The starting design is a nanobody that sits across several strands and neighboring loops of its target, Immunity protein 51 from Actinomycetes. All structures and effects on binding described here are computed predictions, not measurements.

Target: MPFLVVERDQFVARFPASPADDLEQLEDQDFYVTLTGGPTYYATVMTLGAIDAALRRWAVTGEAAGGRYFFTTDLVITPRPGLTAMIDAIEGLVREGEIGGACQVIPDPT

Starting design: QVQLVESGGGLVQPGRSLRLSCAASGYLFRRQFMAWYRQAPGKQRELVASIQARGSANYADSVKGRFTISRDNGKNTVYLQMNSLKPEDTAVYYCNVVLYDYWGQGTQVTVSS

Modelled complex:
């Protein structure tokens, strides 16, 4: 499955999604963000609603001690769903030089 | 940097089930977008199912409702549960780390009377 790709002046963001998905309803999305010249970061972008939904699901499945906590590295929270809001947040982190403190570096894609 | 080993294939009758496993190695497995592909003799390799790091899944139309992809990040393993198998599901099934284009050796699934 190909990644969908969004290009900006300072980075390229790759994210797994189907063309059939409603991209402006996304609430929980992984991104692979490659800065011009490197490096590449992994980012998880979620709404508060998506975090709540995960905690409720884990209360049933037993993950995270039955939803007793939410923890992930590389988390960016947006107040609104959708690809536009998520990319704007990533772009803000890149422009402010904050993505390296927020997100894990991963090997650049081939 | 990532090694992928598929298992669980075999010969089964139509209508039966199989569960494939893909054992992966690597410190960053929990951040990887993973996929299952299949290739029948004489055909192009095709996407079957994919799963994001935190478990969001997508499926080819031909397998929706019959196959389920899942992952256990604690075991660095991706699974493909294949129910209601049909002869057209016969193929070698490959595990793939999509971002880096890493592939396993494949496991054969044969659905025949």
């Amino acid at each position: 499955m190909p990644f969908l790709v969004v290009e900006r002046d300072q980075f390229v963001a790759r994210f797994p999604a189907s063309p059939a998905d409603d991209l402006e309803q996304l609430e929980d999305q992984d991104f692979y963000v490659t800065l011009t010249g490197g490096p590449t970061y992994y980012a998880t972008v979620m709404t508060l609603g998506a975090i709540d939904a995960a905690l409720r699901r884990w209360a049933v499945t037993g993950e995270a001690a039955g939803g007793r906590y939410f923890f992930t590295t590389d988390l960016v929270i947006t107040p609104r769903p959708g690809l536009t809001a998520m990319i704007d947040a990533i772009e803000g982190l890149v422009r402010e030089g904050e993505i390296g403190g927020a997100c894990q570096v991963i090997p650049d894609p081939t | 940097q990532v090694q992928l080993v598929e298992s669980g294939g075999g010969l089964v009758q139509p209508g039966r089930s199989l569960r494939l496993s893909c054992a992966a190695s690597g410190y960053l497995f929990r951040r990887q977008f993973m996929a299952w592909y299949r290739q029948a003799p004489g055909k192009q390799r095709e996407l079957v199912a994919s799963i994001q790091a935190r478990g969001s899944a997508n499926y080819a139309d031909s397998v929706k409702g019959r196959f389920t992809i899942s992952r256990d990040n604690g075991k660095n393993t991706v699974y493909l549960q294949m129910n209601s198998l049909k002869p057209e599901d016969t193929a070698v099934y490959y595990c793939n780390v999509v971002l880096y284009d890493y592939w396993g050796q494949g496991t054969q699934v044969t659905v025949s009377s």

Numbering runs sequentially along each chain, not by an antibody scheme, and residues are the binder's unless labeled as the target's. In CDR1, R31 forms a salt bridge with target D74, F33 rests on target M1 and P16, and both make backbone hydrogen bonds to target Y32. In CDR2, Q52 and A53 hydrogen-bond to target D30. In CDR3, L99 lies against target F3, Y32 and P109, and Y100 against target P107 and P109. Framework residues Y37 and L47 meet target M1.

Trial 1 is R54H. Should the binder carry it, predicted affinity rises. The arginine lay against target T44 and M46; the histidine keeps target T44 and hydrogen-bonds to target T72, so a compact polar ring may fit here better than a long cation. This becomes the working design.

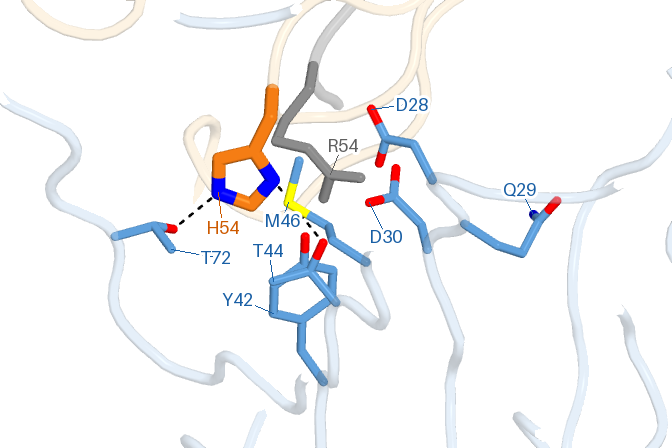
R54H near target T44, M46 and T72, with the old side chain gray, the new one orange and target residues blue. Here and below, any dashes link polar atoms that lie close in one sampled model; the text follows the consensus of the predictions, so the two can differ.

Trial 2, R31Y+S56K, appears in the prediction to favor binding strongly. Y31 gives up the salt bridge to target D74 and the hydrogen bond to target T73, but adds target I106 to its packing on target Y42 and Q104. K56 forms a salt bridge with target D28, where serine offered a hydrogen bond. Broader packing, the new charge pair or both could be responsible. Both swaps are carried forward.

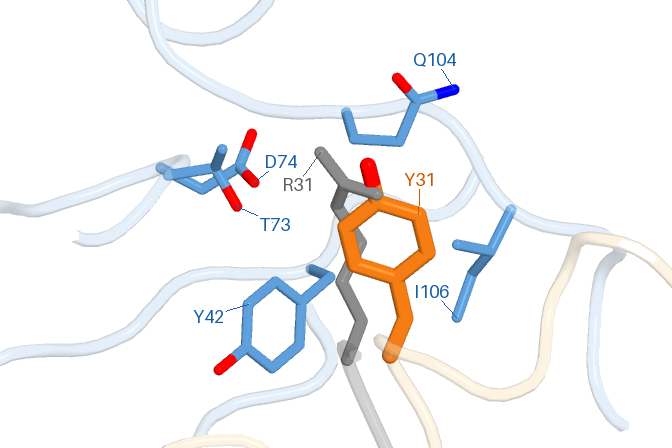
R31Y among target Y42, T73, D74, Q104 and I106.

With L28I+H54F+N58D+Y100Q in place, trial 3 is predicted to underperform the working design by a wide margin. H54 now hydrogen-bonds to target D28 and D30, which a phenylalanine side chain cannot do. F54 lies toward target W58 and F70 instead, the K56 salt bridge disappears, and Q100 loses target P109. Releasing the acidic patch is one plausible cause.

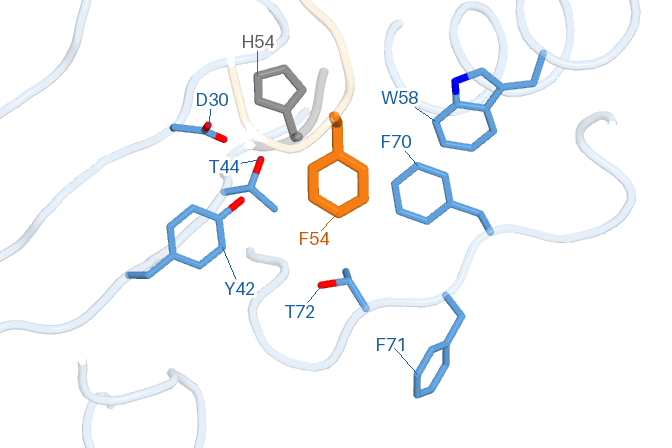
H54F with target D30, T44, W58, F70 and T72.

With Y100F, in trial 4, the binder is expected to bind less tightly. Without its hydroxyl, the ring still touches target P109 but neither packs against target P107 nor hydrogen-bonds to its backbone. The hydroxyl probably anchors the ring along these prolines.

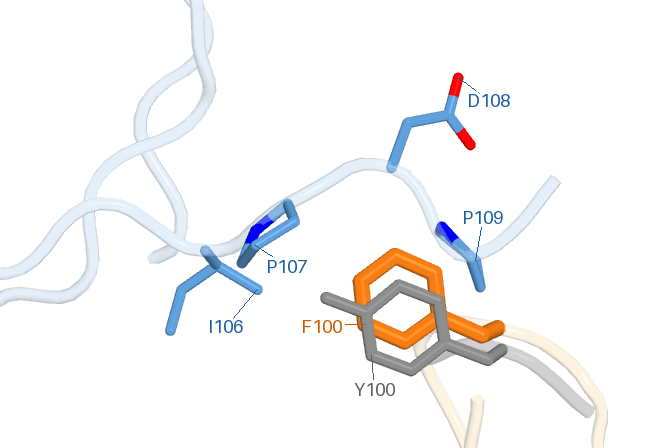
Y100F beside target I106, P107, D108 and P109.

Under trial 5's L28T+F33V, computed affinity goes down. V33 keeps target P16 and the backbone bond to target Y32 but no longer reaches target F3. Since L28 only grazed target P107, the shorter side chain at 33 is the likelier cause.

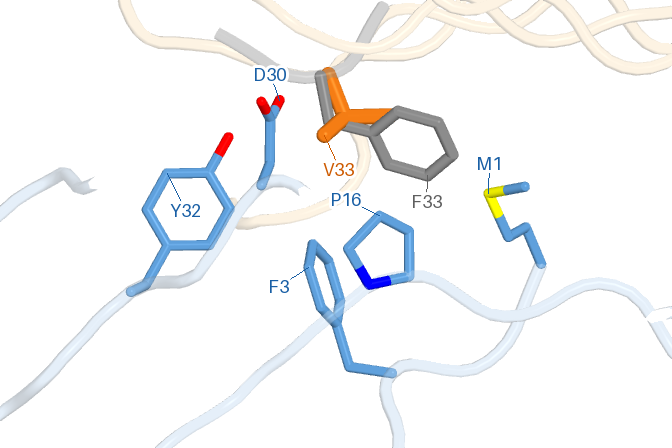
F33V near target M1, F3, P16 and Y32.

The L28V+F33N variant of trial 6 should, by prediction, bind far less tightly than the working design. It has no reliable modelled placement, so new contacts cannot be read. A polar asparagine may be a poor partner for the nonpolar target F3 and P16.

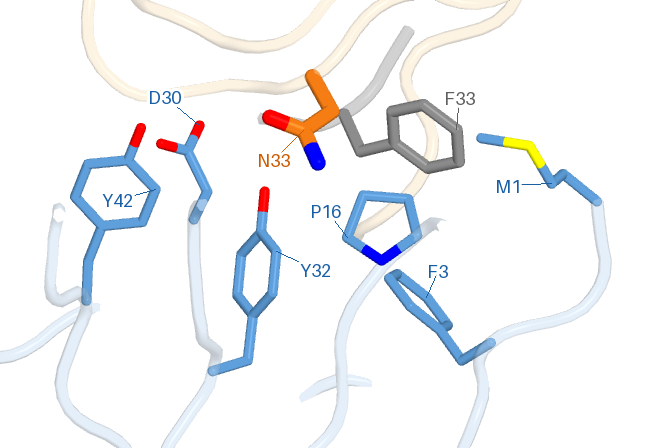
F33N with target F3, P16, D30 and Y32.

Should the binder carry L28K+Y31D+L99R+Y100E, as in trial 7, its predicted affinity falls sharply. No dependable pose emerges. Y31, L99 and Y100 all lay on largely nonpolar surface, where charged replacements would probably shed water with little in return.

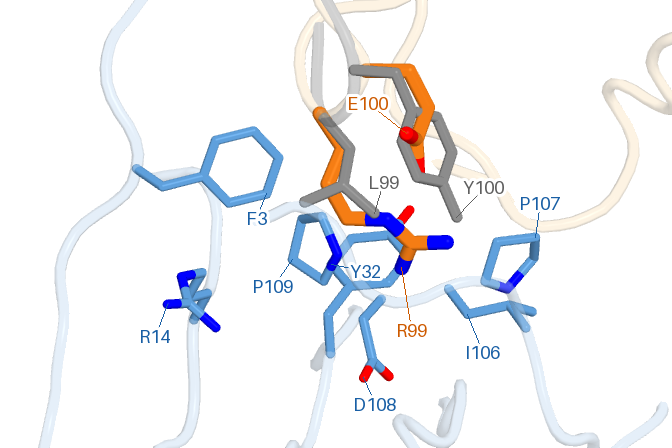
L99R+Y100E laid onto the earlier design's pose, near target F3, Y32, P107 and P109.

Taken as a set, trial 8's F33L+A53I+L99K+Y100W appears to disfavor modelled binding heavily. The binder adopts a different pose: K99 leaves target F3, Y32 and P109 to pair with target D74, and positions 33 and 53 lose their backbone bonds to target Y32 and D30. With so much rearranged, no single swap can be blamed.

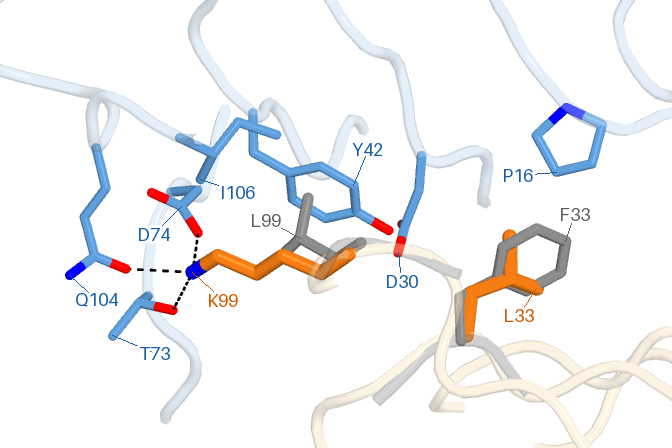
L99K+F33L with target P16, D30, Y42 and D74, the old binder laid onto the new pose.

With R30T+Y31N+Q32P+N58D in place, trial 9 is predicted to trail the working design. The pose shifts, and N31 merely brushes target D30 and Y42, lacking tyrosine's packing and its backbone bond to target Y32. H54 also lets go of target D28. The missing ring may matter, as may proline's restriction of the adjacent backbone.

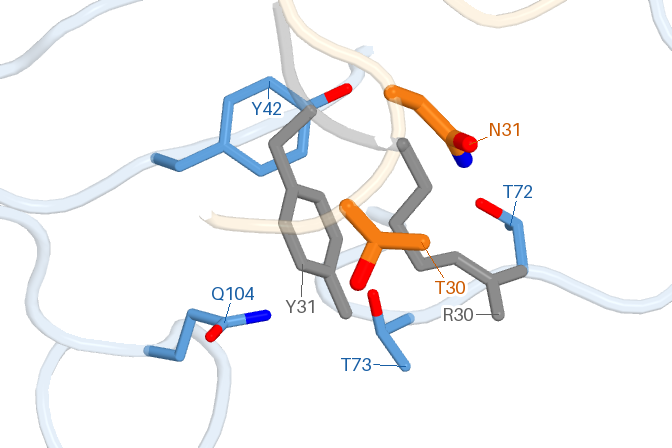
Y31N+R30T with target Y42, T73 and Q104, the old binder laid onto the new pose.

With Y31L+Q52L, in trial 10, the binder is expected to bind much less tightly. L31 retains target Y42 but loses target Q104 and I106. L52 cannot reproduce glutamine's hydrogen bonds to target Q29 and the backbone of target D30, and bonds from H54 and K56 go too. Both swaps plausibly contribute.

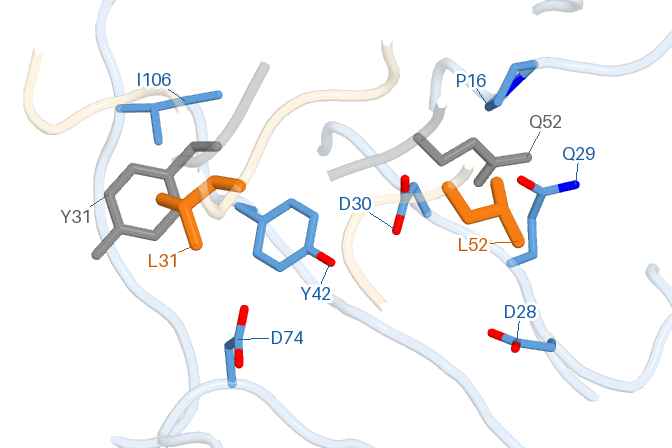
Y31L+Q52L among target Q29, D30, Y42 and I106.

Under trial 11's R30Y+Q52K+N58I+L99M, computed affinity drops steeply. In a shifted pose, K52 trades target Q29 and D30 for target D28, while M99 leaves target P109 and extends toward target P16 and Y42. F33 and A53 lose their backbone bonds, suggesting that extra packing does not make up for disturbed alignment with the target's strands.

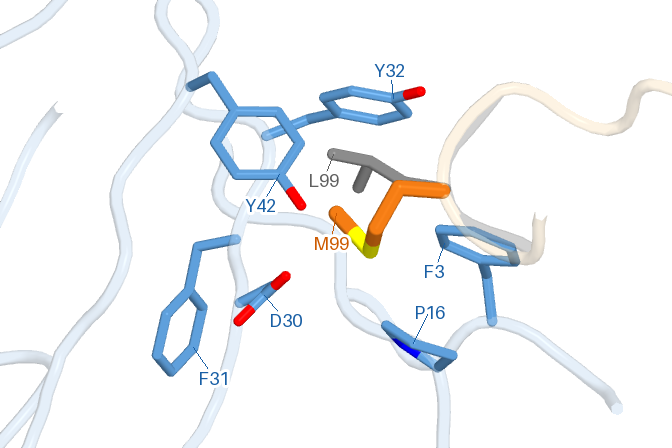
L99M with target F3, P16, Y32 and Y42, the old binder laid onto the new pose.

Trial 12's L28F variant is predicted to bind about as well as the working design. Phenylalanine settles against target I106 and P107, whereas leucine only skimmed the proline. The added contact brings no evident benefit, perhaps because it is peripheral, and the swap is not kept.

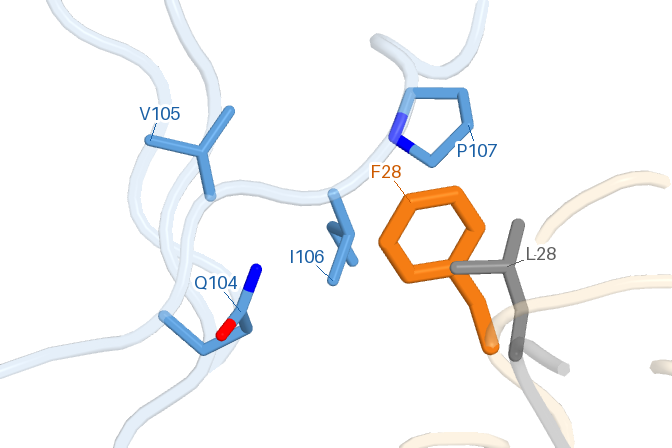
L28F beside target Q104, V105, I106 and P107.

Should the binder carry trial 13's Y31M+H54N+K56Y+Y100F, predicted affinity falls a long way. The complex cannot be modelled with confidence. The set removes the charge that paired with target D28 and repeats Y100F, already unfavorable alone, so several losses may be accumulating.

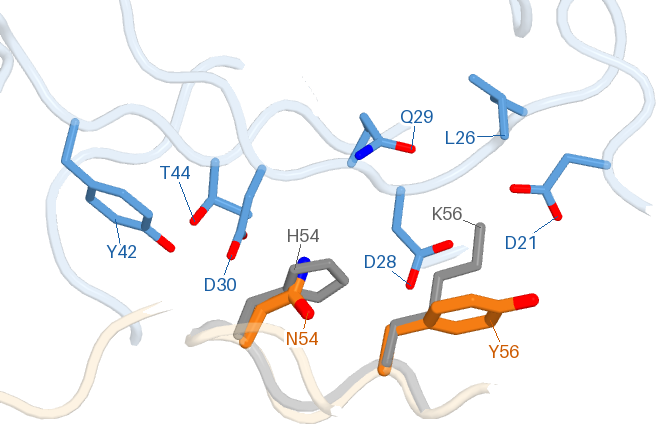
H54N+K56Y laid onto the earlier design's pose, near target D28, Q29 and D30.

Taken on its own in trial 14, Y31M appears to disfavor predicted binding. Methionine keeps the backbone bond to target Y32 and touches the same target Y42, Q104 and I106, so the contacts do not explain the result. A rigid, flat ring may suit this surface better than a flexible chain.

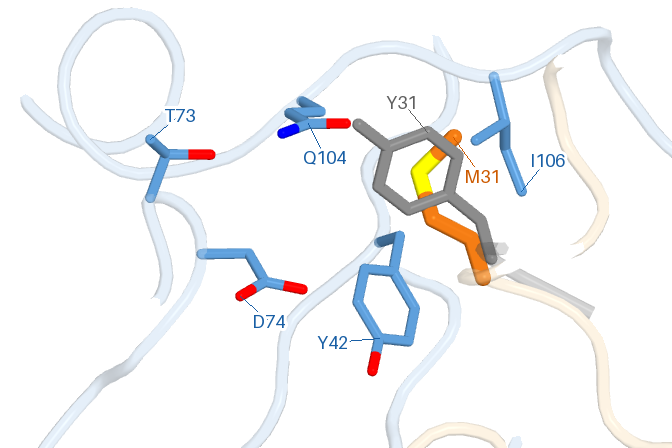
Y31M among target Y42, Q104 and I106.

With Y100K in place, trial 15 is predicted to fall far short of the working design. No trustworthy pose results. Lysine lacks both the ring that lay on target P107 and P109 and its hydroxyl, which may be why it fares worse than phenylalanine.

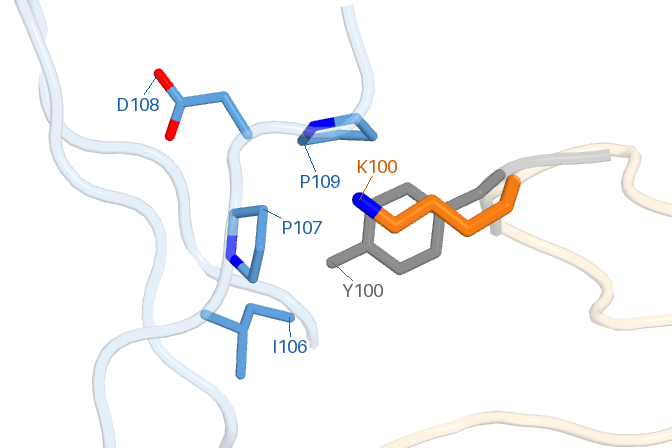
Y100K laid onto the earlier design's pose, beside target P107, D108 and P109.

With Y31K+F33I+V98T+L99F, in trial 16, much weaker binding is expected. K31 recovers the starting arginine's links to target T73 and D74 but forfeits target Q104 and I106. Neither I33 nor F99 retains its predecessor's contact with target F3. The salt bridge to target D74 seems insufficient to offset these changes.

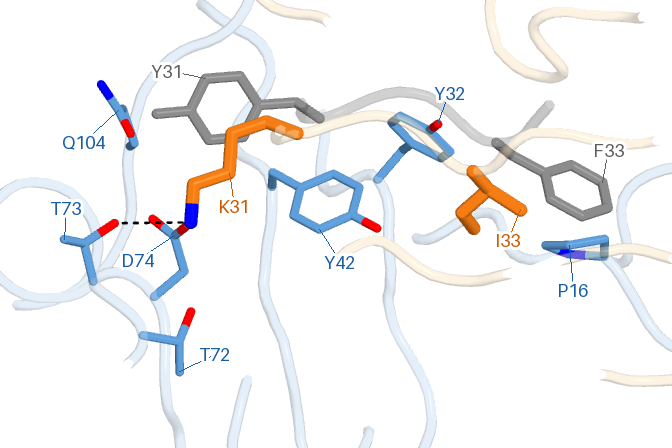
Y31K+F33I with target P16, Y32, Y42, T73 and D74.

Under trial 17's L28G+F29I+F33L+V98G, computed affinity goes up. L33 keeps target F3, P16 and the backbone bond to target Y32, and adds target M1. G28 and I29 make no lasting contact, G98 retains only a trace of valine's contact with target F3, and H54 gains a backbone bond to target D30. Leucine may fit this nonpolar patch well, or the glycines may let the loops settle; nothing separates these effects, and F33L was also in trial 8's unfavorable set. All four swaps enter the working design.

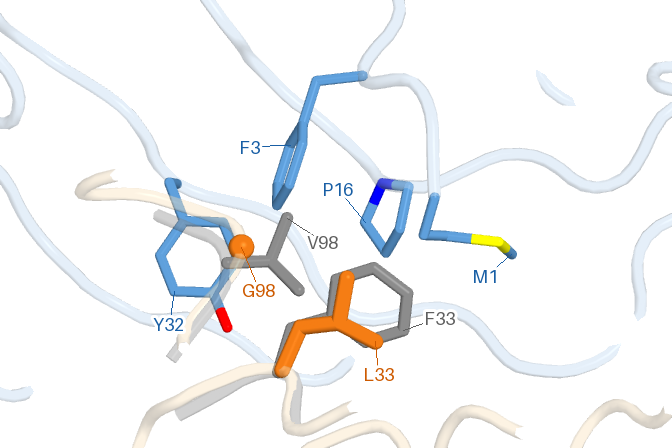
F33L+V98G near target M1, F3, P16 and Y32.

The Q52W variant of trial 18 should, by prediction, bind far less tightly than the updated working design. Tryptophan lies against target P16, Q29 and D30 without glutamine's hydrogen bonds. H54's backbone bond and K56's salt bridge also vanish, suggesting that the bulky ring disturbs the wider CDR2 network.

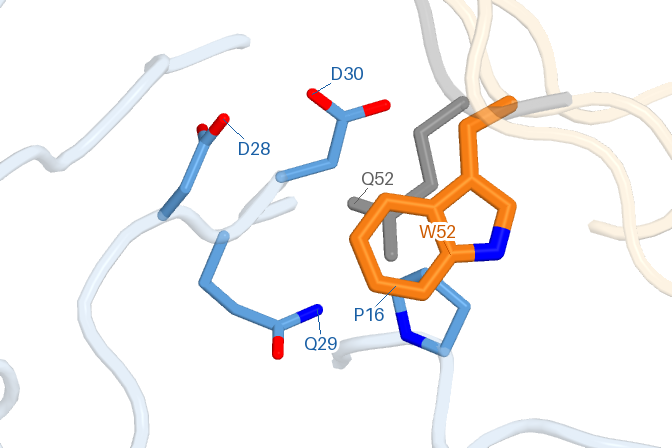
Q52W beside target P16, D28, Q29 and D30.

Should the binder carry Y27F+S50R+Q52F+Y100D, as in trial 19, predicted affinity falls greatly. Its placement is too uncertain to interpret. The set removes Q52's amide and Y100's ring, both at positions sensitive to single swaps, and a large arginine replaces a serine that just reached target M1.

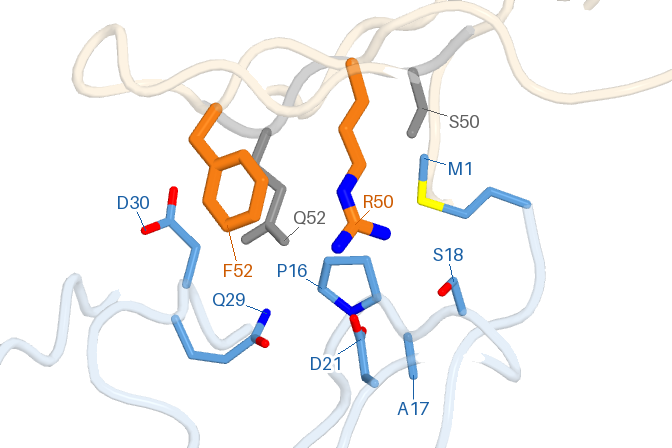
Q52F+S50R with target M1, P16, S18, Q29 and D30.

The best design is that of trial 17, carrying L28G+F29I+R31Y+F33L+R54H+S56K+V98G. It is predicted to bind far better than the starting design, with a confidently modelled interface.

Final design: QVQLVESGGGLVQPGRSLRLSCAASGYGIRYQLMAWYRQAPGKQRELVASIQAHGKANYADSVKGRFTISRDNGKNTVYLQMNSLKPEDTAVYYCNVGLYDYWGQGTQVTVSS

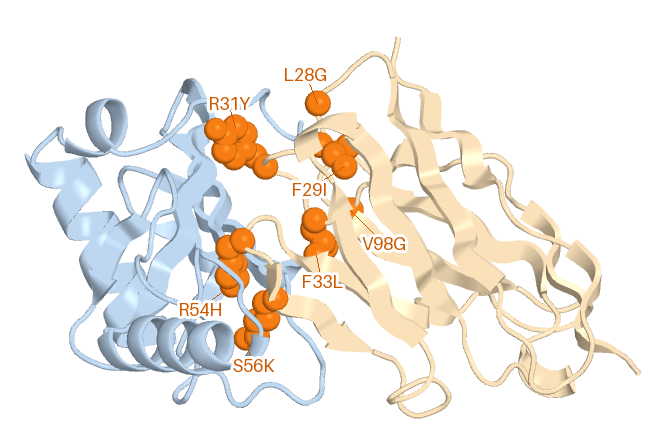
The whole final complex, with the target pale blue, the binder pale orange and side chains that differ from the start as orange spheres.

The predictions favor a binder that keeps backbone hydrogen bonds from positions 31 and 33 to target Y32, and from 53 to target D30. Facing the acidic stretch from target D28 to D30, they favor polar partners: glutamine at 52, histidine at 54 and lysine at 56, though the lysine's benefit is never isolated. Elsewhere they favor packing, with tyrosine at 31 against target Y42, Q104 and I106, leucine or phenylalanine at 33 reaching target F3 and P16, and tyrosine at 100 offering both ring and hydroxyl at target P107 and P109. Leucine at 99 appears suited to target F3 and Y32, although its replacements all come with other swaps. Position 28 seems comparatively tolerant.

The predictions argue against hydrophobic replacements in the CDR2 hydrogen-bond network, charged or small polar side chains at the packing positions, and swaps that gain contacts by pulling the binder away from its backbone bonds.